Learning to read a minibinder's interface with an AMP-binding enzyme domain

The target is an AMP-binding enzyme C-terminal domain-containing protein from Lactiplantibacillus garii, and the sequence here may be just one domain of it.

Target sequence: MSAYVIERELLRHPHIQEAAAVGLKDHRLGEIIGAFIVATPGNTGLTLTMIKNFLAARGVAKKFWPEKIKIVAQLPRTSSGKVKKHQLVLAAQTDSPIISHDHAGHDSGWGVTMEA

The starting binder, a 75-residue minibinder: SPEEEEEEEEEEDEEELRYLRDLIEIYMEKLRAYRRAGMRSEFARESYAFTLVRYRQLMRRYRRVRRRLRARRAQ

Computed backbone of the complex, before any changes:
Amino acid sequence: MSAYVIERELLRHPHIQEAAAVGLKDHRLGEIIGAFIVATPGNTGLTLTMIKNFLAARGVAKKFWPEKIKIVAQLPRTSSGKVKKHQLVLAAQTDSPIISHDHAGHDSGWGVTMEA
Amino acid sequence: SPEEEEEEEEEEDEEELRYLRDLIEIYMEKLRAYRRAGMRSEFARESYAFTLVRYRQLMRRYRRVRRRLRARRAQ
């Protein structure tokens, strides 16, 4: 699966400034897609349900859909602008037990906001 | 084999260029949309500035990959 398909589609969302998709281990499904999203200011209430509805409306095949999203302040990048995806996978695997209040609008599957 | 490896690298560069073109077009549309909306709030101005930084980074990356692909084809 190419992560760029879902990243490109997510970026078409008017409230998404950046998106990085990674494969994550899942005890039920083996490997799932997790998406780290930088939202536009004032729009951090994006939820997984909202993202899935957007992808459905665009006709994106379900195999590209993320099973988890995380709204983050920024993505870790090299000086050339490439996202350091290994850091995202590591952060997801060491996920903090602190749950943000994204349940009201952030149906994310994680509880930790990535620090900038 | 070296020949298979070179073919794979060239194909990867071509795929990356197509991906980067798509992203650049999306970011250009975002920049145009911000301009049309007038950027009246601090949030809108911050969004525009951020998007412009990302656009410039994508352009630099695109040029770098294009140079690499051009160098492979010259070999």
């Amino acid at each position: 699966m190419s992560a760029y398909v879902i990243e490109r589609e997510l970026l078409r969302h008017p409230h998404i400034q950046e998106a990085a998709a990674v494969g994550l281990k899942d005890h039920r499904l083996g490997e799932i897609i997790g998406a780290f999203i930088v939202a536009t200011p004032g729009n951090t209430g994006l939820t997984l349900t909202m993202i899935k509805n957007f992808l459905a409306a665009r006709g994106v095949a379900k195999k590209f859909w993320p099973e988890k999203i995380k709204i983050v302040a920024q993505l870790p990048r090299t000086s050339s602008g490439k996202v350091k995806k290994h850091q995202l996978v590591l952060a997801a695997q060491t996920d903090s037990p602190i749950i943000s209040h994204d349940h009201a609008g952030h149906d994310s599957g994680w509880g930790v906001t990535m620090e900038a | 084999s070296p020949e298979e490896e070179e073919e794979e690298e060239e194909e990867e560069d071509e795929e990356e260029l197509r991906y980067l073109r798509d992203l650049i077009e999306i970011y250009m549309e975002k920049l145009r949309a911000y301009r049309r909306a007038g950027m009246r709030s601090e949030f809108a101005r911050e969004s525009y500035a951020f998007t412009l930084v990302r656009y410039r980074q994508l352009m630099r990356r695109y040029r770098r990959v294009r140079r690499r692909l051009r160098a492979r084809r010259a070999q």

The site includes a target helix bearing Y4, E7, R8, L11 and R12, a strand bearing Q17 and E18, and nearby loops. The binder meets it with two helices. Each round makes one change to the incumbent, the best design so far. All structures and verdicts here are computed, and none is a laboratory measurement.

Round 1. D22, on the binder's first helix, lies against target R8 and forms a salt bridge with it. How would D22E change the binder's engagement with the target?

Prediction: It leaves engagement about the same. Glutamate keeps both the packing and the salt bridge, so the extra length seems easy to accommodate. The starting design remains the incumbent.

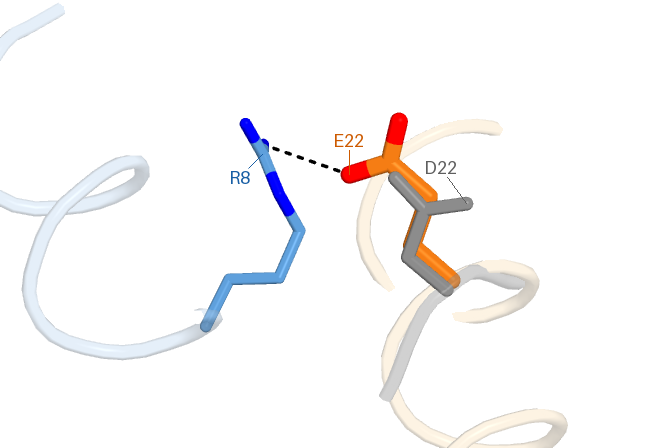
D22E beside target R8, with the old side chain in gray, the new one in orange and target residues in blue. In every panel, a dashed line is a polar contact in that particular model; the description keeps to bonds found in a majority of the models.

Round 2. Binder I26, a turn further along, nestles against target R8, L11 and R12. Would I26Q disrupt binding?

Prediction: Yes, severely. The model finds no convincing placement for the binder. Leucine and the carbon stems of the arginines offer a greasy surface, which a polar amide probably suits poorly. I26 stays.

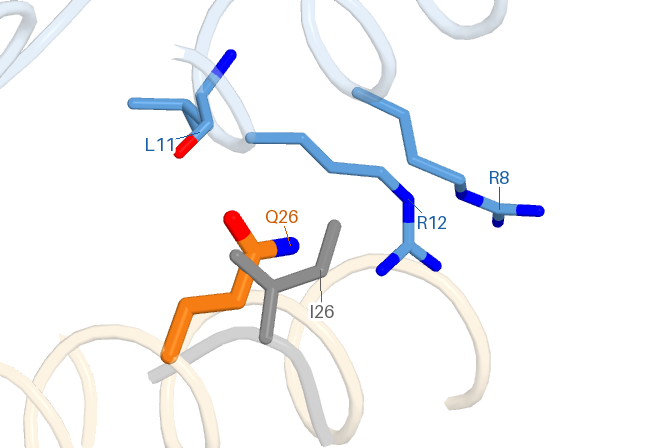
I26Q with target R8, L11 and R12.

Round 3. R54, on the binder's second helix, rests on target E18 in a salt bridge, but also sits near the like charge of target R77. Would R54F make the binder better?

Prediction: Probably not; it looks worse. The ring leans on R77 and the E18 contacts vanish. Removing the repulsion apparently does not make up for losing a polar partner, and R54 stays.

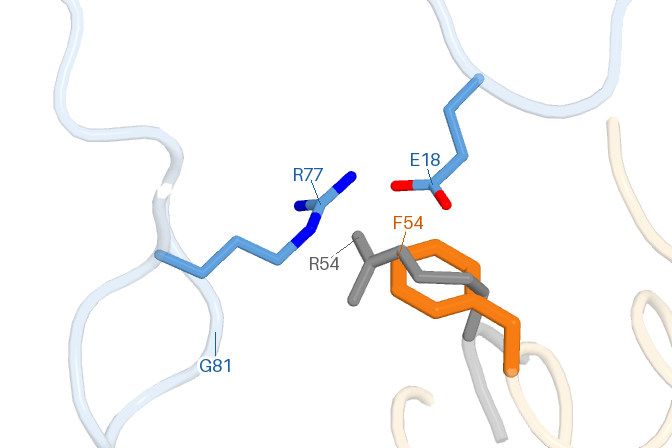
R54F with target E18, R77 and G81.

Round 4. The same arginine lies between an attractive E18 and a repulsive R77. Is the R54E variant likely to gain or lose affinity?

Prediction: Likely to lose a great deal. No reliable complex emerges. Glutamate might complement R77, but it would also face the negative E18, a plausible reason for the loss. The change is dropped.

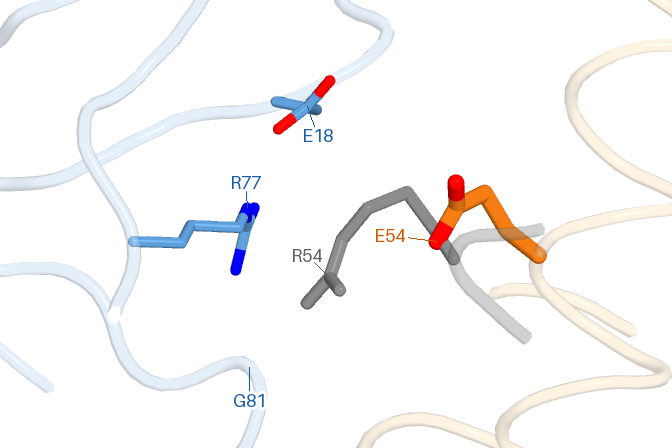
R54E with target E18, R77 and G81.

Round 5. Return to binder I26 and its bed of target R8, L11 and R12. How would I26N change engagement?

Prediction: It weakens engagement greatly, leaving the binder's position uncertain. A shorter amide fares as poorly as glutamine, which points to polarity more than length. I26 stays.

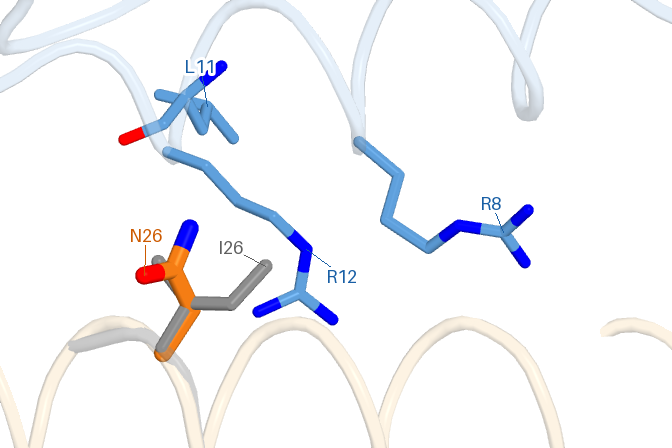
I26N, laid onto the earlier design's pose, with target R8, L11 and R12.

Round 6. Y27, on the binder's first helix, touches target L11 and hydrogen-bonds to the backbone of target Q17. Would Y27Q disrupt binding?

Prediction: No, binding looks undisturbed. Glutamine only grazes L11 and the backbone bond is gone, while binder K30 picks up contact with target R12. The tyrosine seems dispensable, though with no gain the incumbent keeps it.

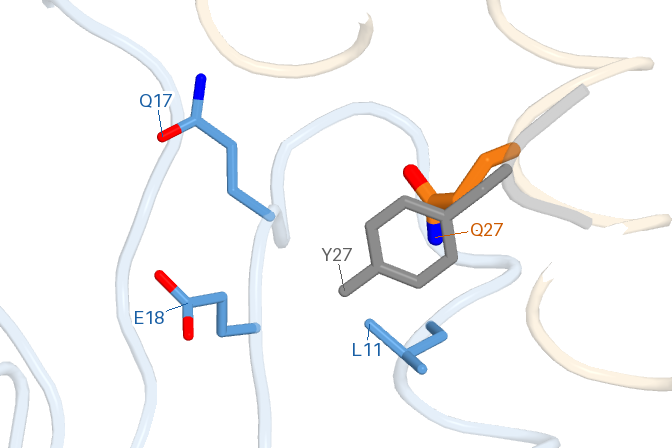
Y27Q with target L11, Q17 and E18.

Round 7. Binder I26 spreads its branched side chain across target R8, L11 and R12. Would I26T make the binder better?

Prediction: Probably not; it looks worse. Threonine holds on to L11 but reaches neither arginine. Its isoleucine-like branching and methyl group may explain why it loses less than the amides. I26 stays.

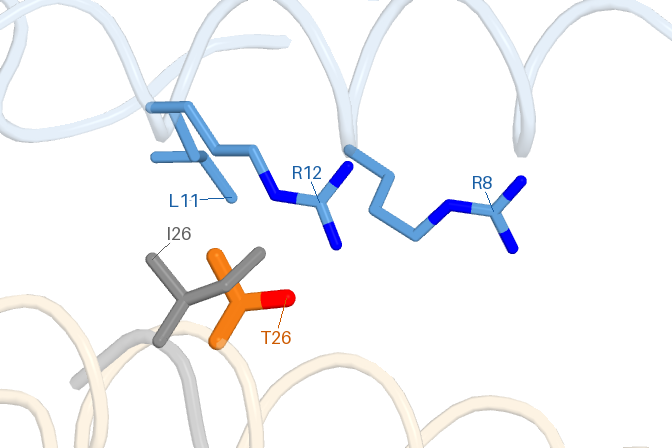
I26T with target R8, L11 and R12.

Round 8. Binder D22 pairs its negative charge with target R8. Is the D22K variant likely to gain or lose affinity?

Prediction: Likely to lose affinity. Lysine still lies along R8, but like charges replace the salt bridge. Since glutamate was tolerated, charge seems to matter more here than length. D22 stays.

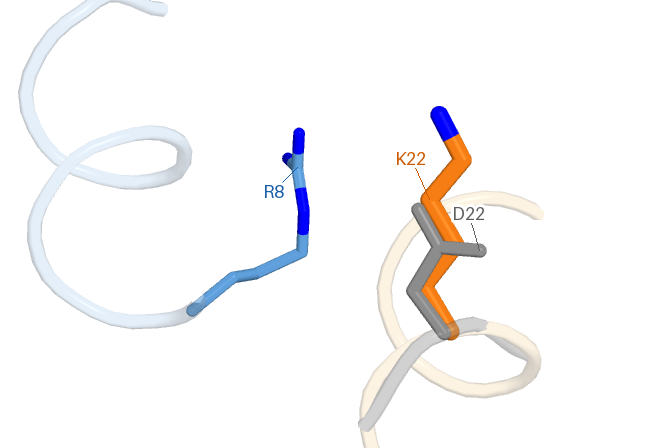
D22K with target R8.

Round 9. Consider binder I26 again, seated on target R8, L11 and R12. How would I26Y change engagement?

Prediction: It weakens engagement sharply, and no trustworthy binding arrangement is found. The ring may be too bulky, suggesting that this spot selects for shape as well as nonpolar character. I26 stays.

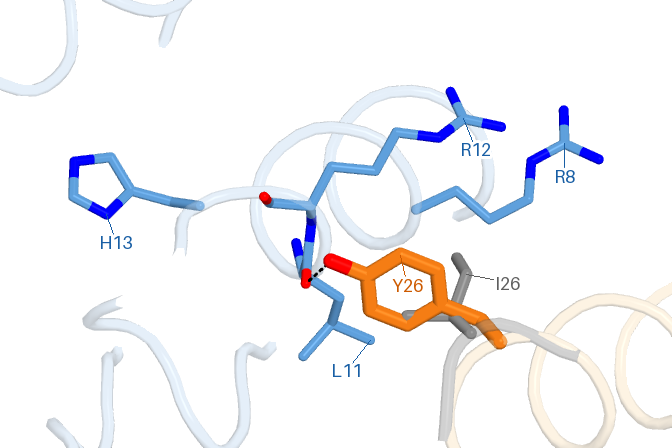
I26Y with target R8, L11, R12 and H13.

Round 10. Y19, on the binder's first helix, rests against target Y4 and hydrogen-bonds to target E7. Would Y19I disrupt binding?

Prediction: No, binding looks much as before. Isoleucine keeps the Y4 contact but cannot bond to E7, so that bond appears optional. The incumbent is unchanged.

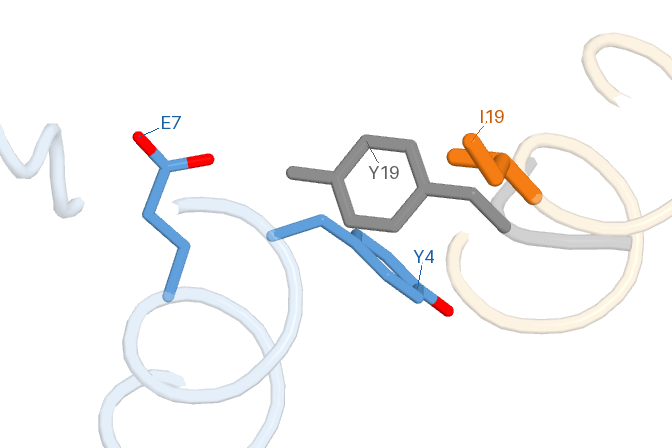
Y19I with target Y4 and E7.

Round 11. Binder R54 bridges to target E18, with target R77 close by. Would R54K make the binder better?

Prediction: Probably not; it looks unchanged. Lysine reproduces the packing, the salt bridge and the nearness to R77, and binder R61 now touches target G81. The same charge seems to bring the same trade-off, and R54 stays.

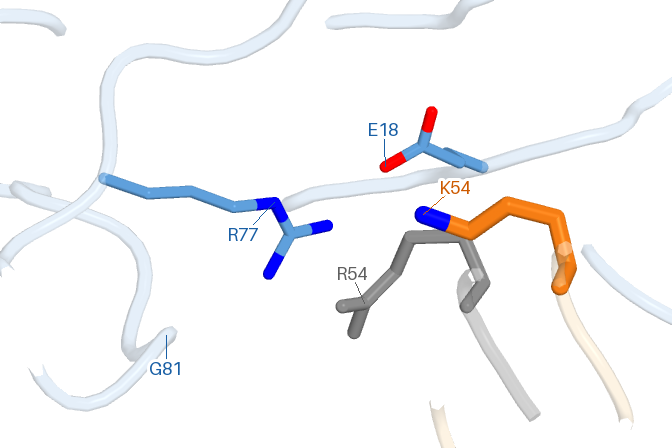
R54K with target E18, R77 and G81.

Round 12. R64, further along the binder's second helix, just brushes S80 in a target loop. Is the R64F variant likely to gain or lose affinity?

Prediction: Likely to gain substantially. Phenylalanine settles against S80, binder R61 gains a hydrogen bond to that serine, and binder Y19 adds contact with target R8. A flat ring probably covers the loop better than a flexible, charged chain, and shedding positive charge near target R77 and K82 may help. This variant becomes the incumbent.

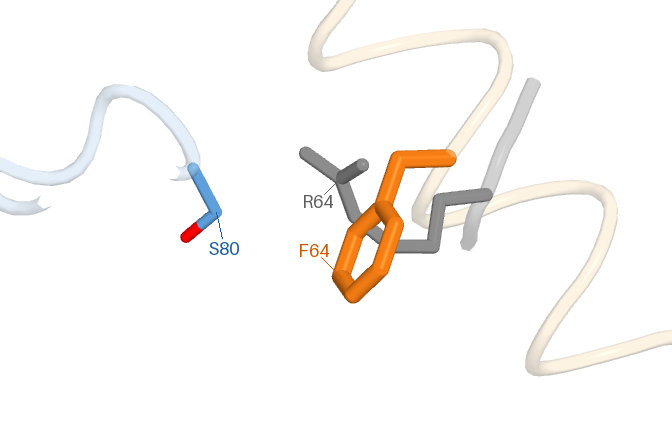
R64F with target S80.

Round 13. Binder Y19 now touches target Y4 and R8 and bonds to E7. How would Y19H change engagement?

Prediction: It strengthens engagement. Histidine keeps the Y4 contact and the E7 bond while losing touch with R8. The smaller ring may fit more comfortably, but the contacts do not explain the gain. The incumbent now carries Y19H/R64F.

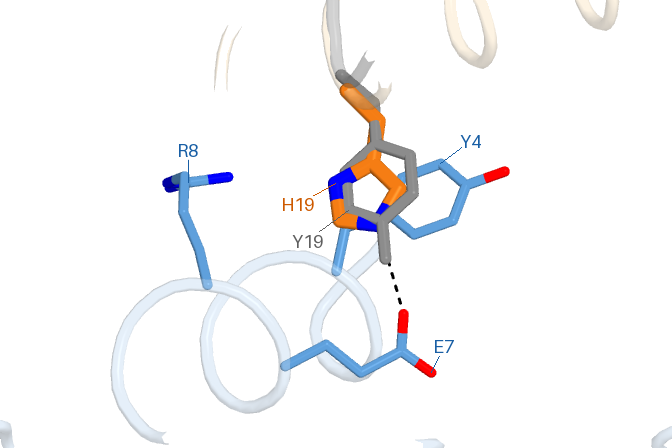
Y19H with target Y4, E7 and R8.

Round 14. K30, on the binder's first helix, touches target L11 and hydrogen-bonds to the backbone of target L11, H13 and I16. Would K30Y disrupt binding?

Prediction: Yes, badly; the model cannot place the binder with confidence. Lysine's slender chain can deliver an ammonium group to clustered backbone oxygens, an arrangement that a rigid ring probably cannot copy. K30 stays.

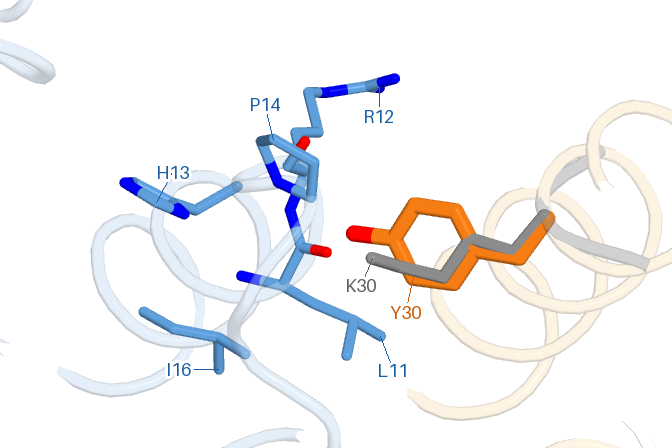
K30Y, laid onto the earlier design's pose, with target L11, R12, H13, P14 and I16.

Round 15. E15, early in the binder's first helix, lies against target M1 and Y4. Would E15D make the binder better?

Prediction: Probably not; it looks unchanged. The shorter aspartate keeps M1 and loses Y4, a contact that seems to contribute little. E15 stays.

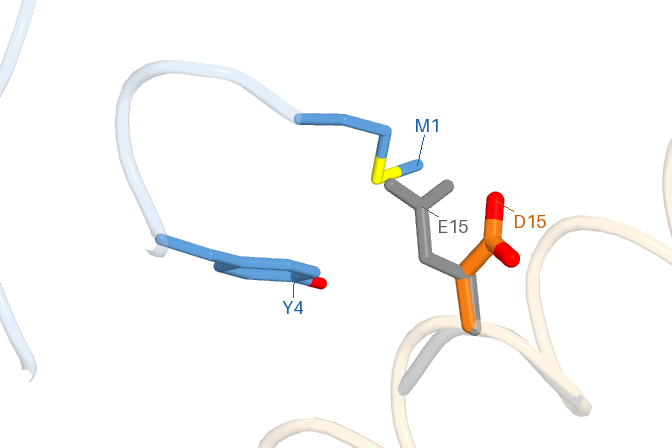
E15D with target M1 and Y4.

Round 16. Binder R54 still forms its salt bridge with target E18 near target R77. Is the R54N variant likely to gain or lose affinity?

Prediction: Likely to gain affinity. Asparagine stays against E18 and hydrogen-bonds to both it and target Q17, while binder Q57 now touches and bonds to R77. A neutral amide plausibly satisfies E18, as phenylalanine and glutamate could not, without repelling R77 as arginine and lysine would. The incumbent becomes Y19H/R54N/R64F.

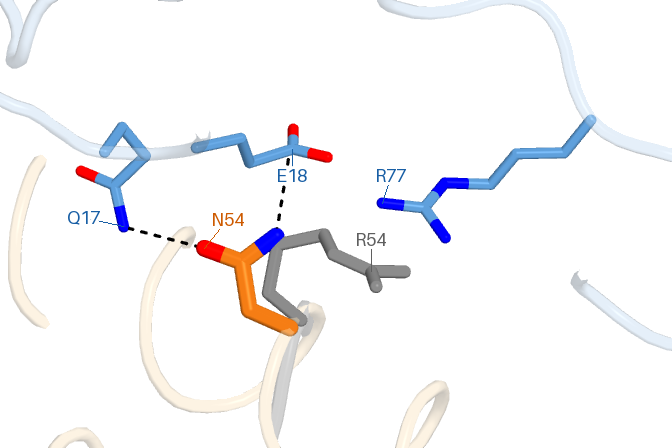
R54N with target Q17, E18 and R77.

Round 17. E16, on the binder's first helix, makes only glancing contact with target Y4. How would E16F change engagement?

Prediction: It weakens engagement. The ring reaches target G81 and K82, binder D13 gains a salt bridge to K82, and binder Y27 gains a hydrogen bond to Q17. However, binder F43 and E46 lose target P41, N54 no longer rests on E18, and binder R61 comes near the like charge of R77. The binder seems to shift, giving up more than it gains. E16 stays.

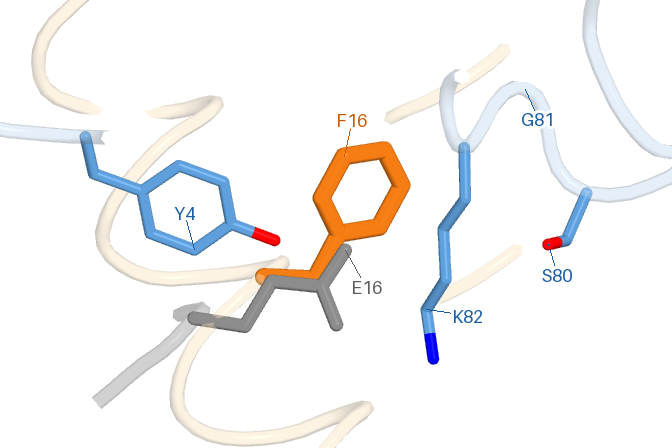
E16F with target Y4, S80, G81 and K82.

Round 18. Binder E15 touches target M1 and Y4 and now also hydrogen-bonds to the M1 backbone. Would E15N disrupt binding?

Prediction: No, binding looks undisturbed. Asparagine leaves M1 and merely skims Y4. Together with aspartate, this suggests a forgiving position at the interface's edge. The incumbent stands.

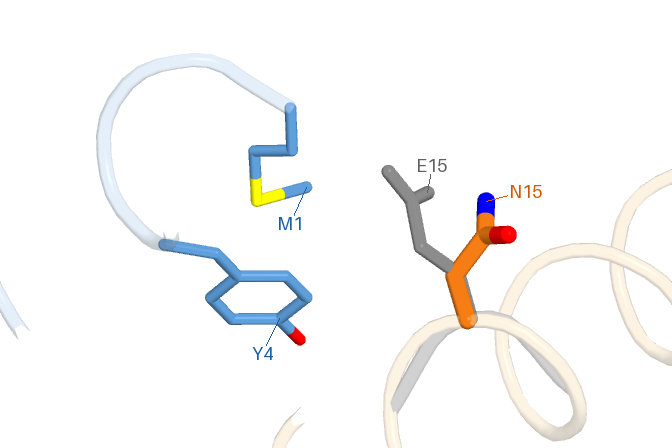
E15N with target M1 and Y4.

The best design overall is Y19H/R54N/R64F, predicted to be far better than the start and to form a confidently modelled interface.

Its sequence: SPEEEEEEEEEEDEEELRHLRDLIEIYMEKLRAYRRAGMRSEFARESYAFTLVNYRQLMRRYRFVRRRLRARRAQ

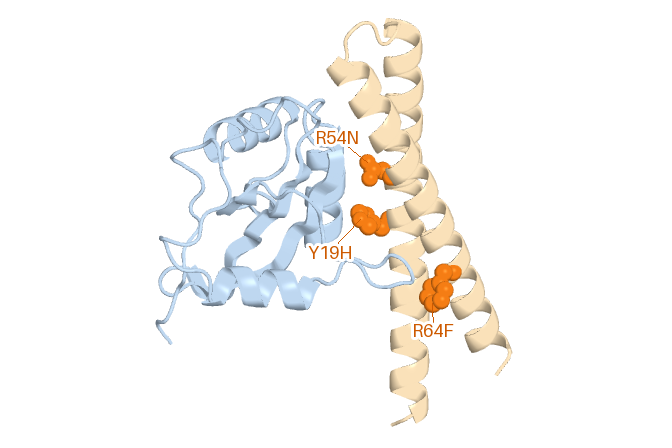
The final complex, with the target in pale blue, the binder in pale orange and the side chains that differ from the start as orange spheres.

So what does this target want? On the binder's first helix, the predictions favor a compact, branched hydrophobe at 26 against target R8, L11 and R12, lysine at 30 for the backbone of L11, H13 and I16, and an acid at 22 facing R8. Histidine is preferred at 19, beside target Y4 and E7, while positions 15 and 27 tolerate the changes tried.

On the second helix, they favor a small neutral amide at 54 for target Q17 and E18, and phenylalanine at 64 against S80. Binder F43 and F50 near target P41, and Q57 and R61 along the R77 to K82 loop, also contribute contacts, but are not varied here.

The predictions argue against polar or bulky replacements at 26, tyrosine at 30, positive charge at 22, an acid or aromatic ring at 54, and phenylalanine at 16, where new contacts come at the expense of established ones.